User: How does a small protein grip a site that combines an exposed strand edge, which needs hydrogen bonds, with greasy side chains and scattered charges? The target is FabZ from Eubacteriales, the 3-hydroxyacyl-ACP dehydratase of fatty acid synthesis.

Target: MMEKEEIKKILPHREPLLLVDRVTELQLPDRIEAEVDIQKDWQIFQGHFPEQPILPGIYIMESMAQTADILLLLSEQNRGKLPLFFQVSQMRFYHPVYPGARLYLSAQLISDAGNGMYDCRVTAKTDAGRAAVGVITLAMKAKSE

Starting minibinder: GSSFEELLRKLRARFNTEGIPVSIRMDPDSLEVNVRPEDFDEDDEKNYEIFYEILEFVFDEAFLAWIELRKQ

Predicted complex (target, then binder):
């Protein structure tokens, strides 16, 4: 079990855009499972949407991507690099995610192109079932000065 | 429907991104999105930044349209 303080040593992301609370399973280099608790008091819900608070779809995407980023950044060749989106493929959403939900996240490495590009199959689910599945391509880039 | 074409029109008007391959399919049961770059300079950080802005816009607009569709 990896907790948020250790995650912060791996990911460059910080609150309010750090969207992974804990890593629950890790099988390097291939697979990771993680969780994030969607807090009812997040400020985004005051505006999105006042009558029906819903987690924005980009937040669901970002939480899955950060889960994949942890997996990739734990490999020695990627340590300290900046993960960037390159492509989103067959990203499907099945259910909205609401305040108070626990989001169960997974990422599976499915392609290493050898040029710093990685394809990961990613999933997000709640107690209500699958919220999202898809493939993201992430570029691992050296940080610029 | 024409919600996909309207989304693409808004995207092009906002980002001037003619030729960006974006595929969106929606029905009440699911929303599917594909976004991939064309003519992408992997060494130009601005390309990644613009791409993320496109993703953010697409997922915001498509997700909103999908939520409305589910209400029927």
């Amino acid at each position: 079990m990896m907790e948020k303080e250790e995650i912060k040593k791996i990911l460059p992301h910080r609150e309010p855009l750090l969207l992974v609370d804990r890593v629950t399973e890790l099988q390097l280099p291939d697979r990771i499972e993680a969780e994030v608790d969607i807090q009812k008091d997040w400020q985004i819900f005051q505006g999105h949407f006042p009558e029906q608070p819903i987690l924005p779809g980009i937040y669901i995407m970002e939480s899955m991507a950060q889960t994949a980023d942890i997996l990739l950044l734990l490999s020695e060749q990627n340590r300290g690099k900046l993960p960037l989106f390159f492509q989103v493929s067959q990203m499907r959403f099945y259910h909205p995610v609401y305040p108070g939900a626990r989001l169960y996240l997974s990422a599976q490495l499915i392609s290493d192109a050898g040029n710093g590009m990685y394809d990961c199959r990613v999933t997000a689910k709640t107690d209500a079932g699958r919220a999202a599945v898809g493939v993201i391509t992430l570029a691992m880039k050296a940080k610029s000065e | 429907g024409s919600s996909f074409e309207e989304l693409l029109r808004k995207l092009r008007a906002r980002f001037n991104t003619e030729g960006i391959p974006v595929s969106i399919r929606m029905d009440p049961d699911s929303l599917e999105v594909n976004v991939r770059p064309e003519d992408f300079d992997e060494d130009d950080e601005k390309n990644y930044e613009i791409f993320y802005e496109i993703l953010e816009f697409v997922f915001d607009e498509a997700f909103l349209a999908w939520i409305e569709l589910r209400k029927q």

Expert: The binder pairs its second strand with that edge, around the target's Val88 to Phe93, and lays its second helix across the neighbouring hydrophobic surface. All structures and binding effects here come from computer predictions, with no laboratory measurement behind them.

User: How does a Y52R candidate stack up against the starting design, our incumbent?

Expert: Roughly level in predicted binding, so the incumbent stays. On the helix, Tyr52 touches the target's Ile58 and Phe85 and hydrogen-bonds to its Glu62. Arginine keeps Phe85 and forms a salt bridge with Glu62 but loses Ile58, apparently an even trade here.

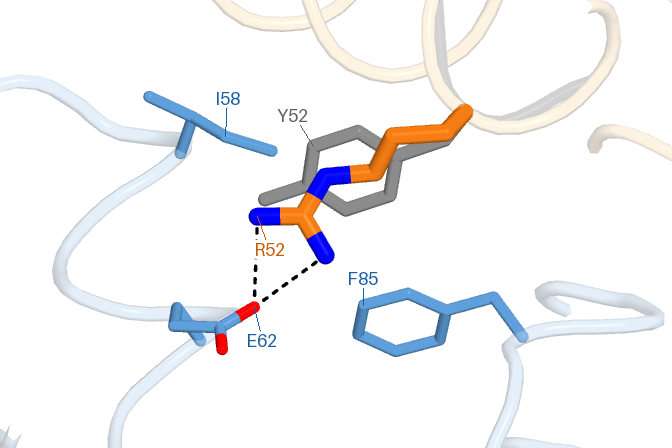
Y52R beside the target's Ile58, Glu62 and Phe85, with the old side chain gray, the new one orange and target residues blue. Throughout, dashed lines are the polar contacts of just the one model drawn; the description keeps to bonds found in a majority of the models.

User: If the incumbent acquires E56S, which way does binding move?

Expert: Probably nowhere, by the prediction, and Glu56 stays. Either side chain only grazes the target's Ile58 from the helix, so little seems to be at stake.

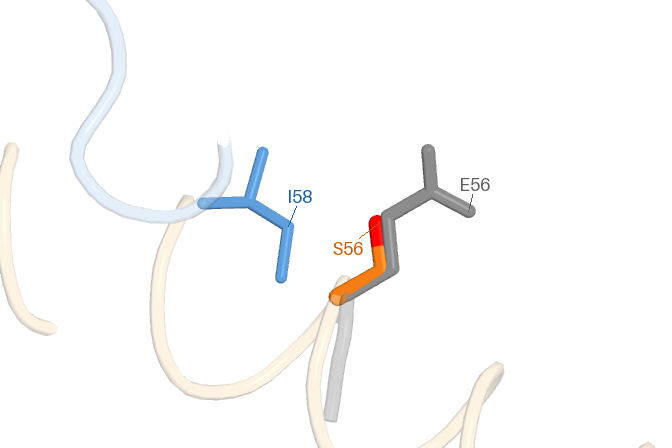
E56S near the target's Ile58.

User: True or false: with V33I, the binder no longer binds as well.

Expert: False; it is predicted to bind better and becomes the incumbent. Both residues pair through the strand backbone with the target's Met91. Elsewhere, the binder's Phe59 gains contact with the target's Val88, and its Glu42 with Phe86. The extra carbon may help indirectly by adjusting neighbouring packing.

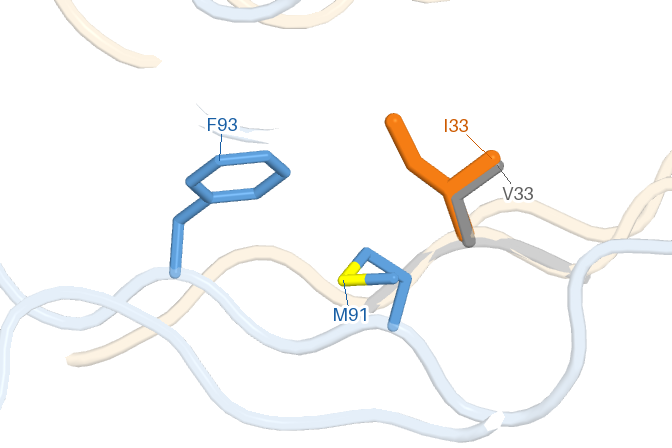
V33I with the target's Met91 and Phe93.

User: Does F63Y retain, exceed or fall short of the incumbent's binding?

Expert: It is predicted to fall short and is dropped. Both rings sit against the target's Gly57 and Phe93, so the added hydroxyl brings no new partner. Farther away, the binder's Glu42 loses the target's Met117, and its Phe51 loses Gln87.

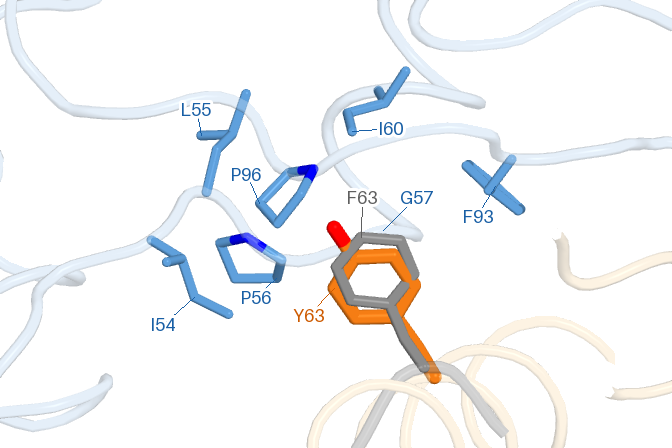
F63Y among target residues including Gly57, Ile60 and Phe93.

User: How does D60N compare?

Expert: Behind the incumbent in predicted binding. Asp60, on the helix, skims the target's Pro56 and Ile58; neutral asparagine skims only Ile58. The binder also loses its hydrogen bond from Tyr52 to the target's Glu62 and its contact with Met117, though the faint local contacts don't explain why.

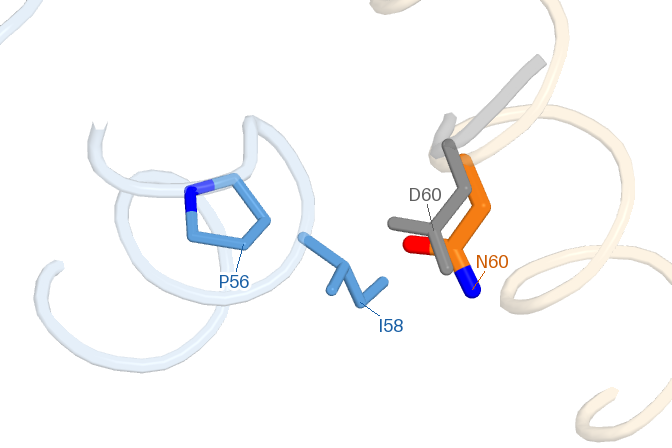
D60N near the target's Pro56 and Ile58.

User: Suppose the incumbent takes S30G. Where does binding go?

Expert: Sharply downward, the prediction says. Ser30 on the pairing strand rests against the target's Tyr94, whereas glycine merely brushes Arg92 and Phe93. The binder's Glu42 and Tyr48 also lose the target's Lys141. Glycine's flexibility may loosen the strand.

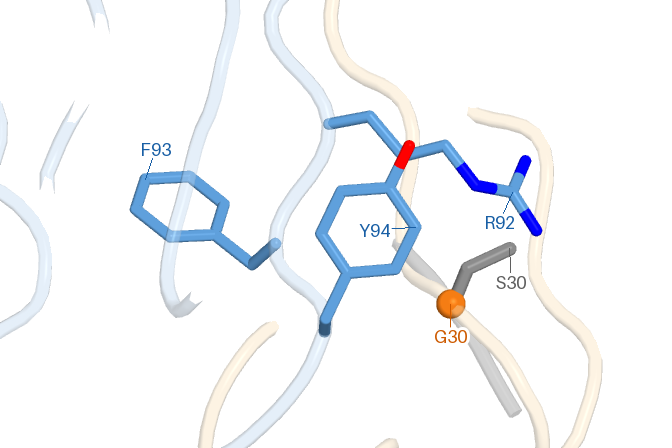
S30G beside the target's Arg92, Phe93 and Tyr94.

User: True or false: Y52R, D60N and F63I together weaken binding.

Expert: True, predicted binding is far poorer. These helix substitutions alter the residues facing the target's Glu62, Ile58 and Phe93, but the candidate has no reliable docked structure. New contacts can't be read, nor can one substitution be blamed.

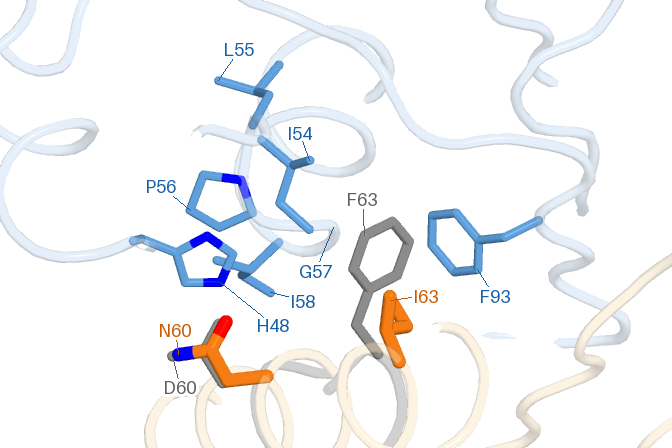
F63I and D60N near target residues including Gly57, Ile58 and Phe93.

User: Determine whether L64D retains, exceeds or falls short of the incumbent.

Expert: It exceeds it in computed binding and takes over. Leu64 on the helix touches the target's loop residue Phe49. Aspartate keeps that contact and adds a hydrogen bond to His48, while the binder's Phe63 gains the target's Ile54. A carboxylate plausibly suits this spot because the histidine offers a polar partner.

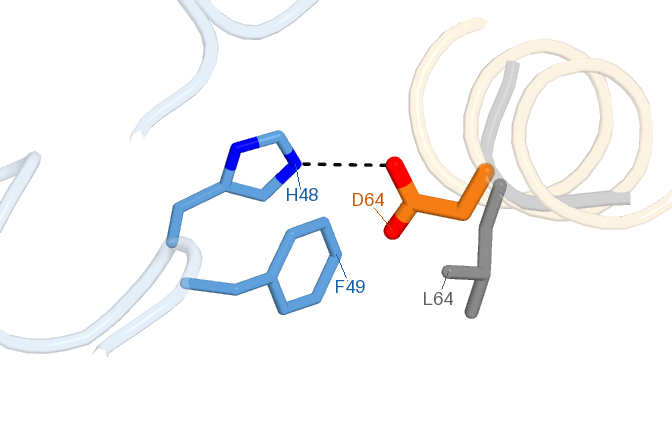
L64D with the target's His48 and Phe49.

User: How does F63Y stack up against this incumbent?

Expert: Roughly level in the prediction, so Phe63 stays. Tyrosine keeps the target's Pro56, Gly57, Ile60 and Phe93 but loses Ile54. The hydroxyl's cost seems to depend on the background, and it helps in neither.

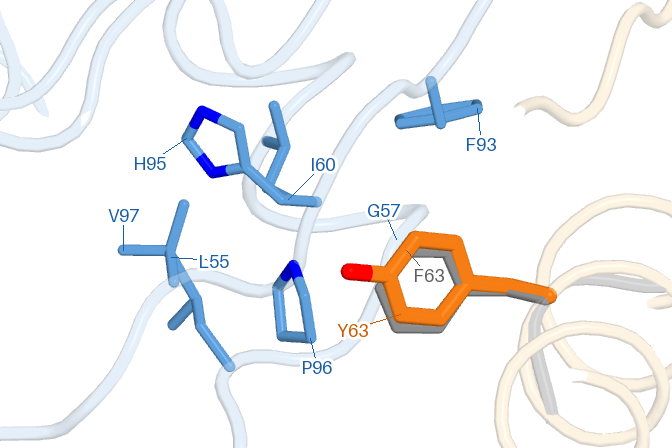
F63Y among target residues including Gly57, Ile60 and Phe93.

User: Which direction would R36Q move binding?

Expert: It is expected to stay flat, and Arg36 remains. Both side chains lie against the target's Gln87 from the loop after the strand, suggesting the charge is dispensable.

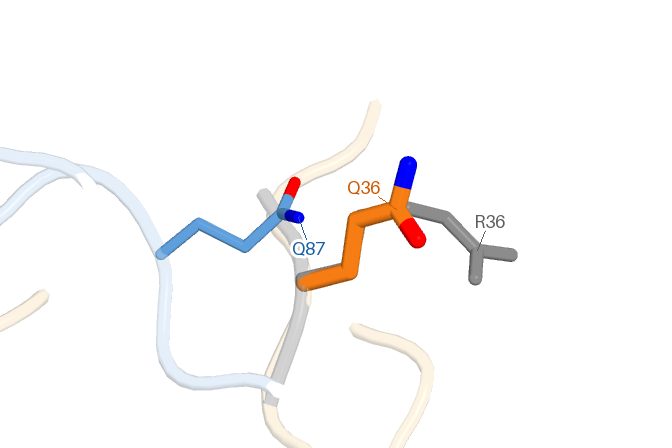
R36Q beside the target's Gln87.

User: True or false: with I33Y, the binder no longer matches the incumbent.

Expert: True, by a wide predicted margin. Tyrosine preserves the backbone bond to the target's Met91 and adds packing against Val88, Met91 and Phe93. However, the binder's loop loses contacts with Phe86 and Met117 on the target. The bulky ring may gain its contacts by displacing other parts of the binder.

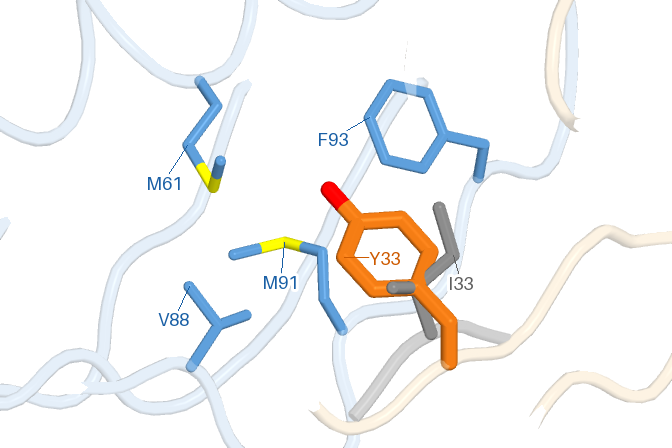
I33Y among the target's Met61, Val88, Met91 and Phe93.

User: Does F59Y retain, exceed or fall short?

Expert: It falls far short in modelled binding. Phe59 reaches from the helix into the target's Ile58, Met61, Val88, Met91 and Phe93. Tyrosine loses Ile58 and Val88, probably because a hydroxyl fits poorly in so greasy a pocket.

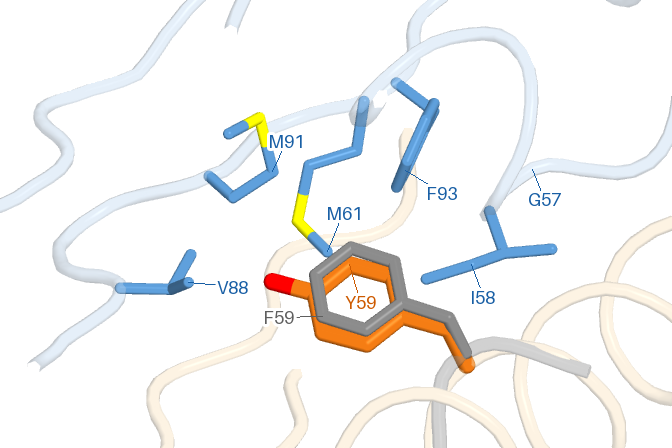
F59Y in the pocket formed by target residues including Ile58, Met61 and Phe93.

User: Where does P37V stand against the incumbent?

Expert: Behind it, according to the prediction. Pro37 in the loop lies against the target's Phe86 and Gln87, while valine makes no lasting contact. The binder's Asn34 also loses the target's Ser89. A branched side chain may suit this loop poorly.

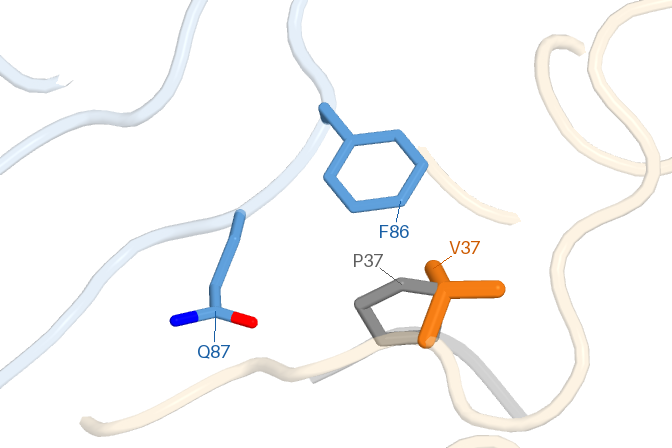
P37V near the target's Phe86 and Gln87.

User: If the incumbent acquires V35S, Y48I and L55W, which way does binding move?

Expert: Steeply downward, as computed. On the strand, Ser35 keeps the backbone pairing with the target's Val88 and adds a hydrogen bond there. On the helix, Trp55 keeps leucine's partners, Phe85 and Val88, while Ile48 holds Leu84 but loses Ala139 and Lys141. The binder's Glu42 also loses its contacts. Reduced reach at position 48 could matter, but no substitution is isolated.

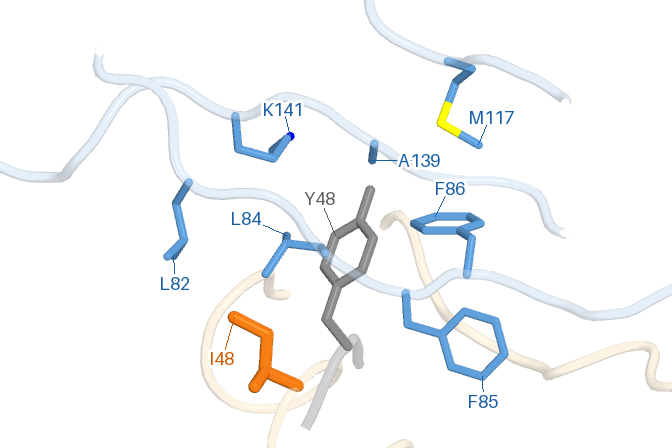
Y48I among target residues including Leu84, Ala139 and Lys141.

User: True or false: I33L, F40P and R70K together leave binding weaker.

Expert: True, much weaker in the prediction. Leu33 still pairs with the target's Met91 and Pro40 still touches its Phe86, but Lys70 loses arginine's hydrogen bond to the Tyr94 backbone. The binder's Phe59 also loses the target's Val88 and Met91, and its Phe63 loses Ile54. Any of the substitutions could be responsible.

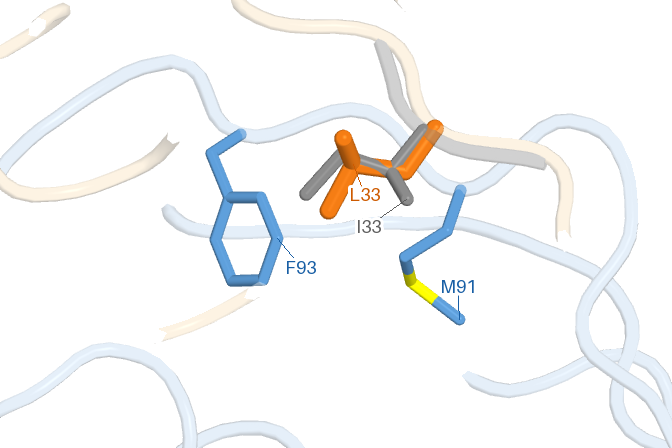
I33L with the target's Met91 and Phe93.

User: Do P37A, F59M and D60N together retain, exceed or fall short of the incumbent's binding?

Expert: They are predicted to exceed it, and all are carried forward. Ala37 keeps the target's Phe86 and makes a backbone hydrogen bond to Gln87. Flexible, nonpolar Met59 keeps Ile58, Met61 and Phe93 but gives up Val88 and Met91. Asn60 now settles against Ile58. Credit belongs to the set, especially as D60N alone scores behind an earlier incumbent.

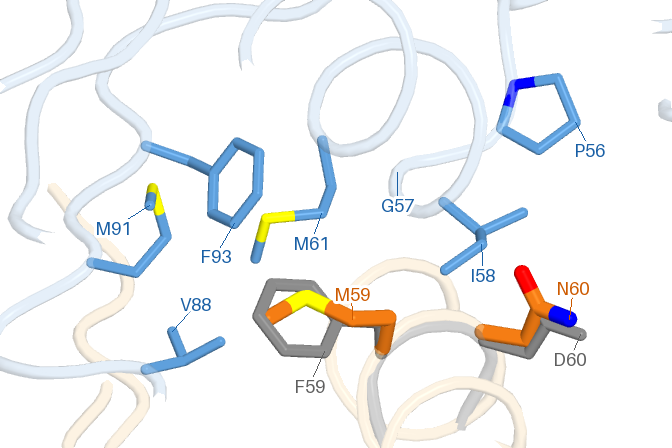
F59M and D60N with target residues including Ile58, Met61 and Phe93.

User: How does Y52R stack up in this background?

Expert: Behind the incumbent in predicted binding. Arginine again turns the hydrogen bond with the target's Glu62 into a salt bridge and keeps Phe85. The binder gains contacts with the target's Met61, Val88 and Phe85 backbone, but loses Met117, Ala139 and the hydrogen bond to Gln87. The salt bridge seems to offer no net advantage in either background.

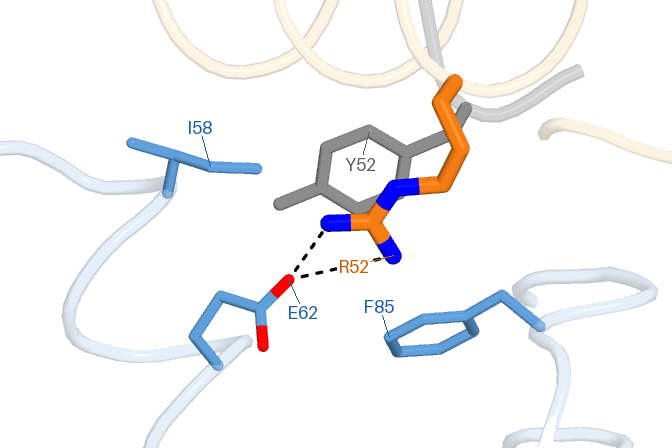
Y52R beside the target's Ile58, Glu62 and Phe85.

User: Which design is best overall, and what does this target want?

Expert: The best carries V33I, P37A, F59M, D60N and L64D. It is predicted to bind far better than the start, with a confidently modelled interface.

Final design: GSSFEELLRKLRARFNTEGIPVSIRMDPDSLEINVRAEDFDEDDEKNYEIFYEILEFVMNEAFDAWIELRKQ

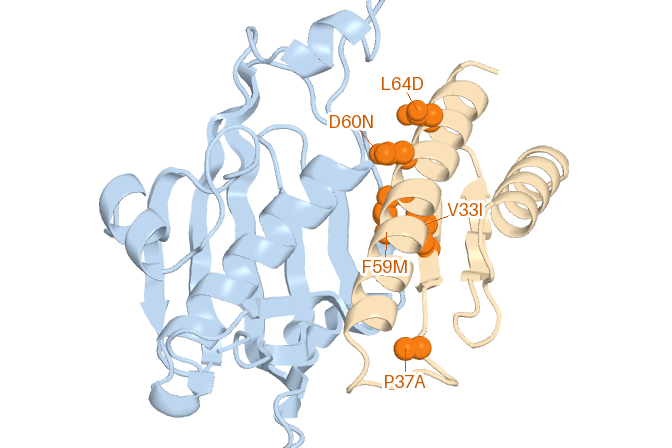
The final complex, with the target pale blue, the binder pale orange and side chains that differ from the start as orange spheres.

The predictions favor a strand whose residues 31, 33 and 35 pair with the target's Phe93, Met91 and Val88, with isoleucine at 33 and serine rather than glycine at 30. In the following loop, proline or, in combination, alanine at 37 keeps hold of the target's Phe86.

On the helix, they favor nonpolar side chains at 59 and 63 against the target's Ile58, Met61 and Phe93 region, tyrosine at 52 for Glu62, and aspartate at 64 for His48. The binder's Tyr48, Phe51 and Leu55 cover the target's Leu84 to Val88, though their individual worth is untested. Positions 36 and 56 appear tolerant.

They disfavor tyrosine at 33 or 59 and valine at 37, and show no benefit from tyrosine at 63 or arginine at 52. An added contact is no guarantee of better predicted binding, particularly when others are lost elsewhere.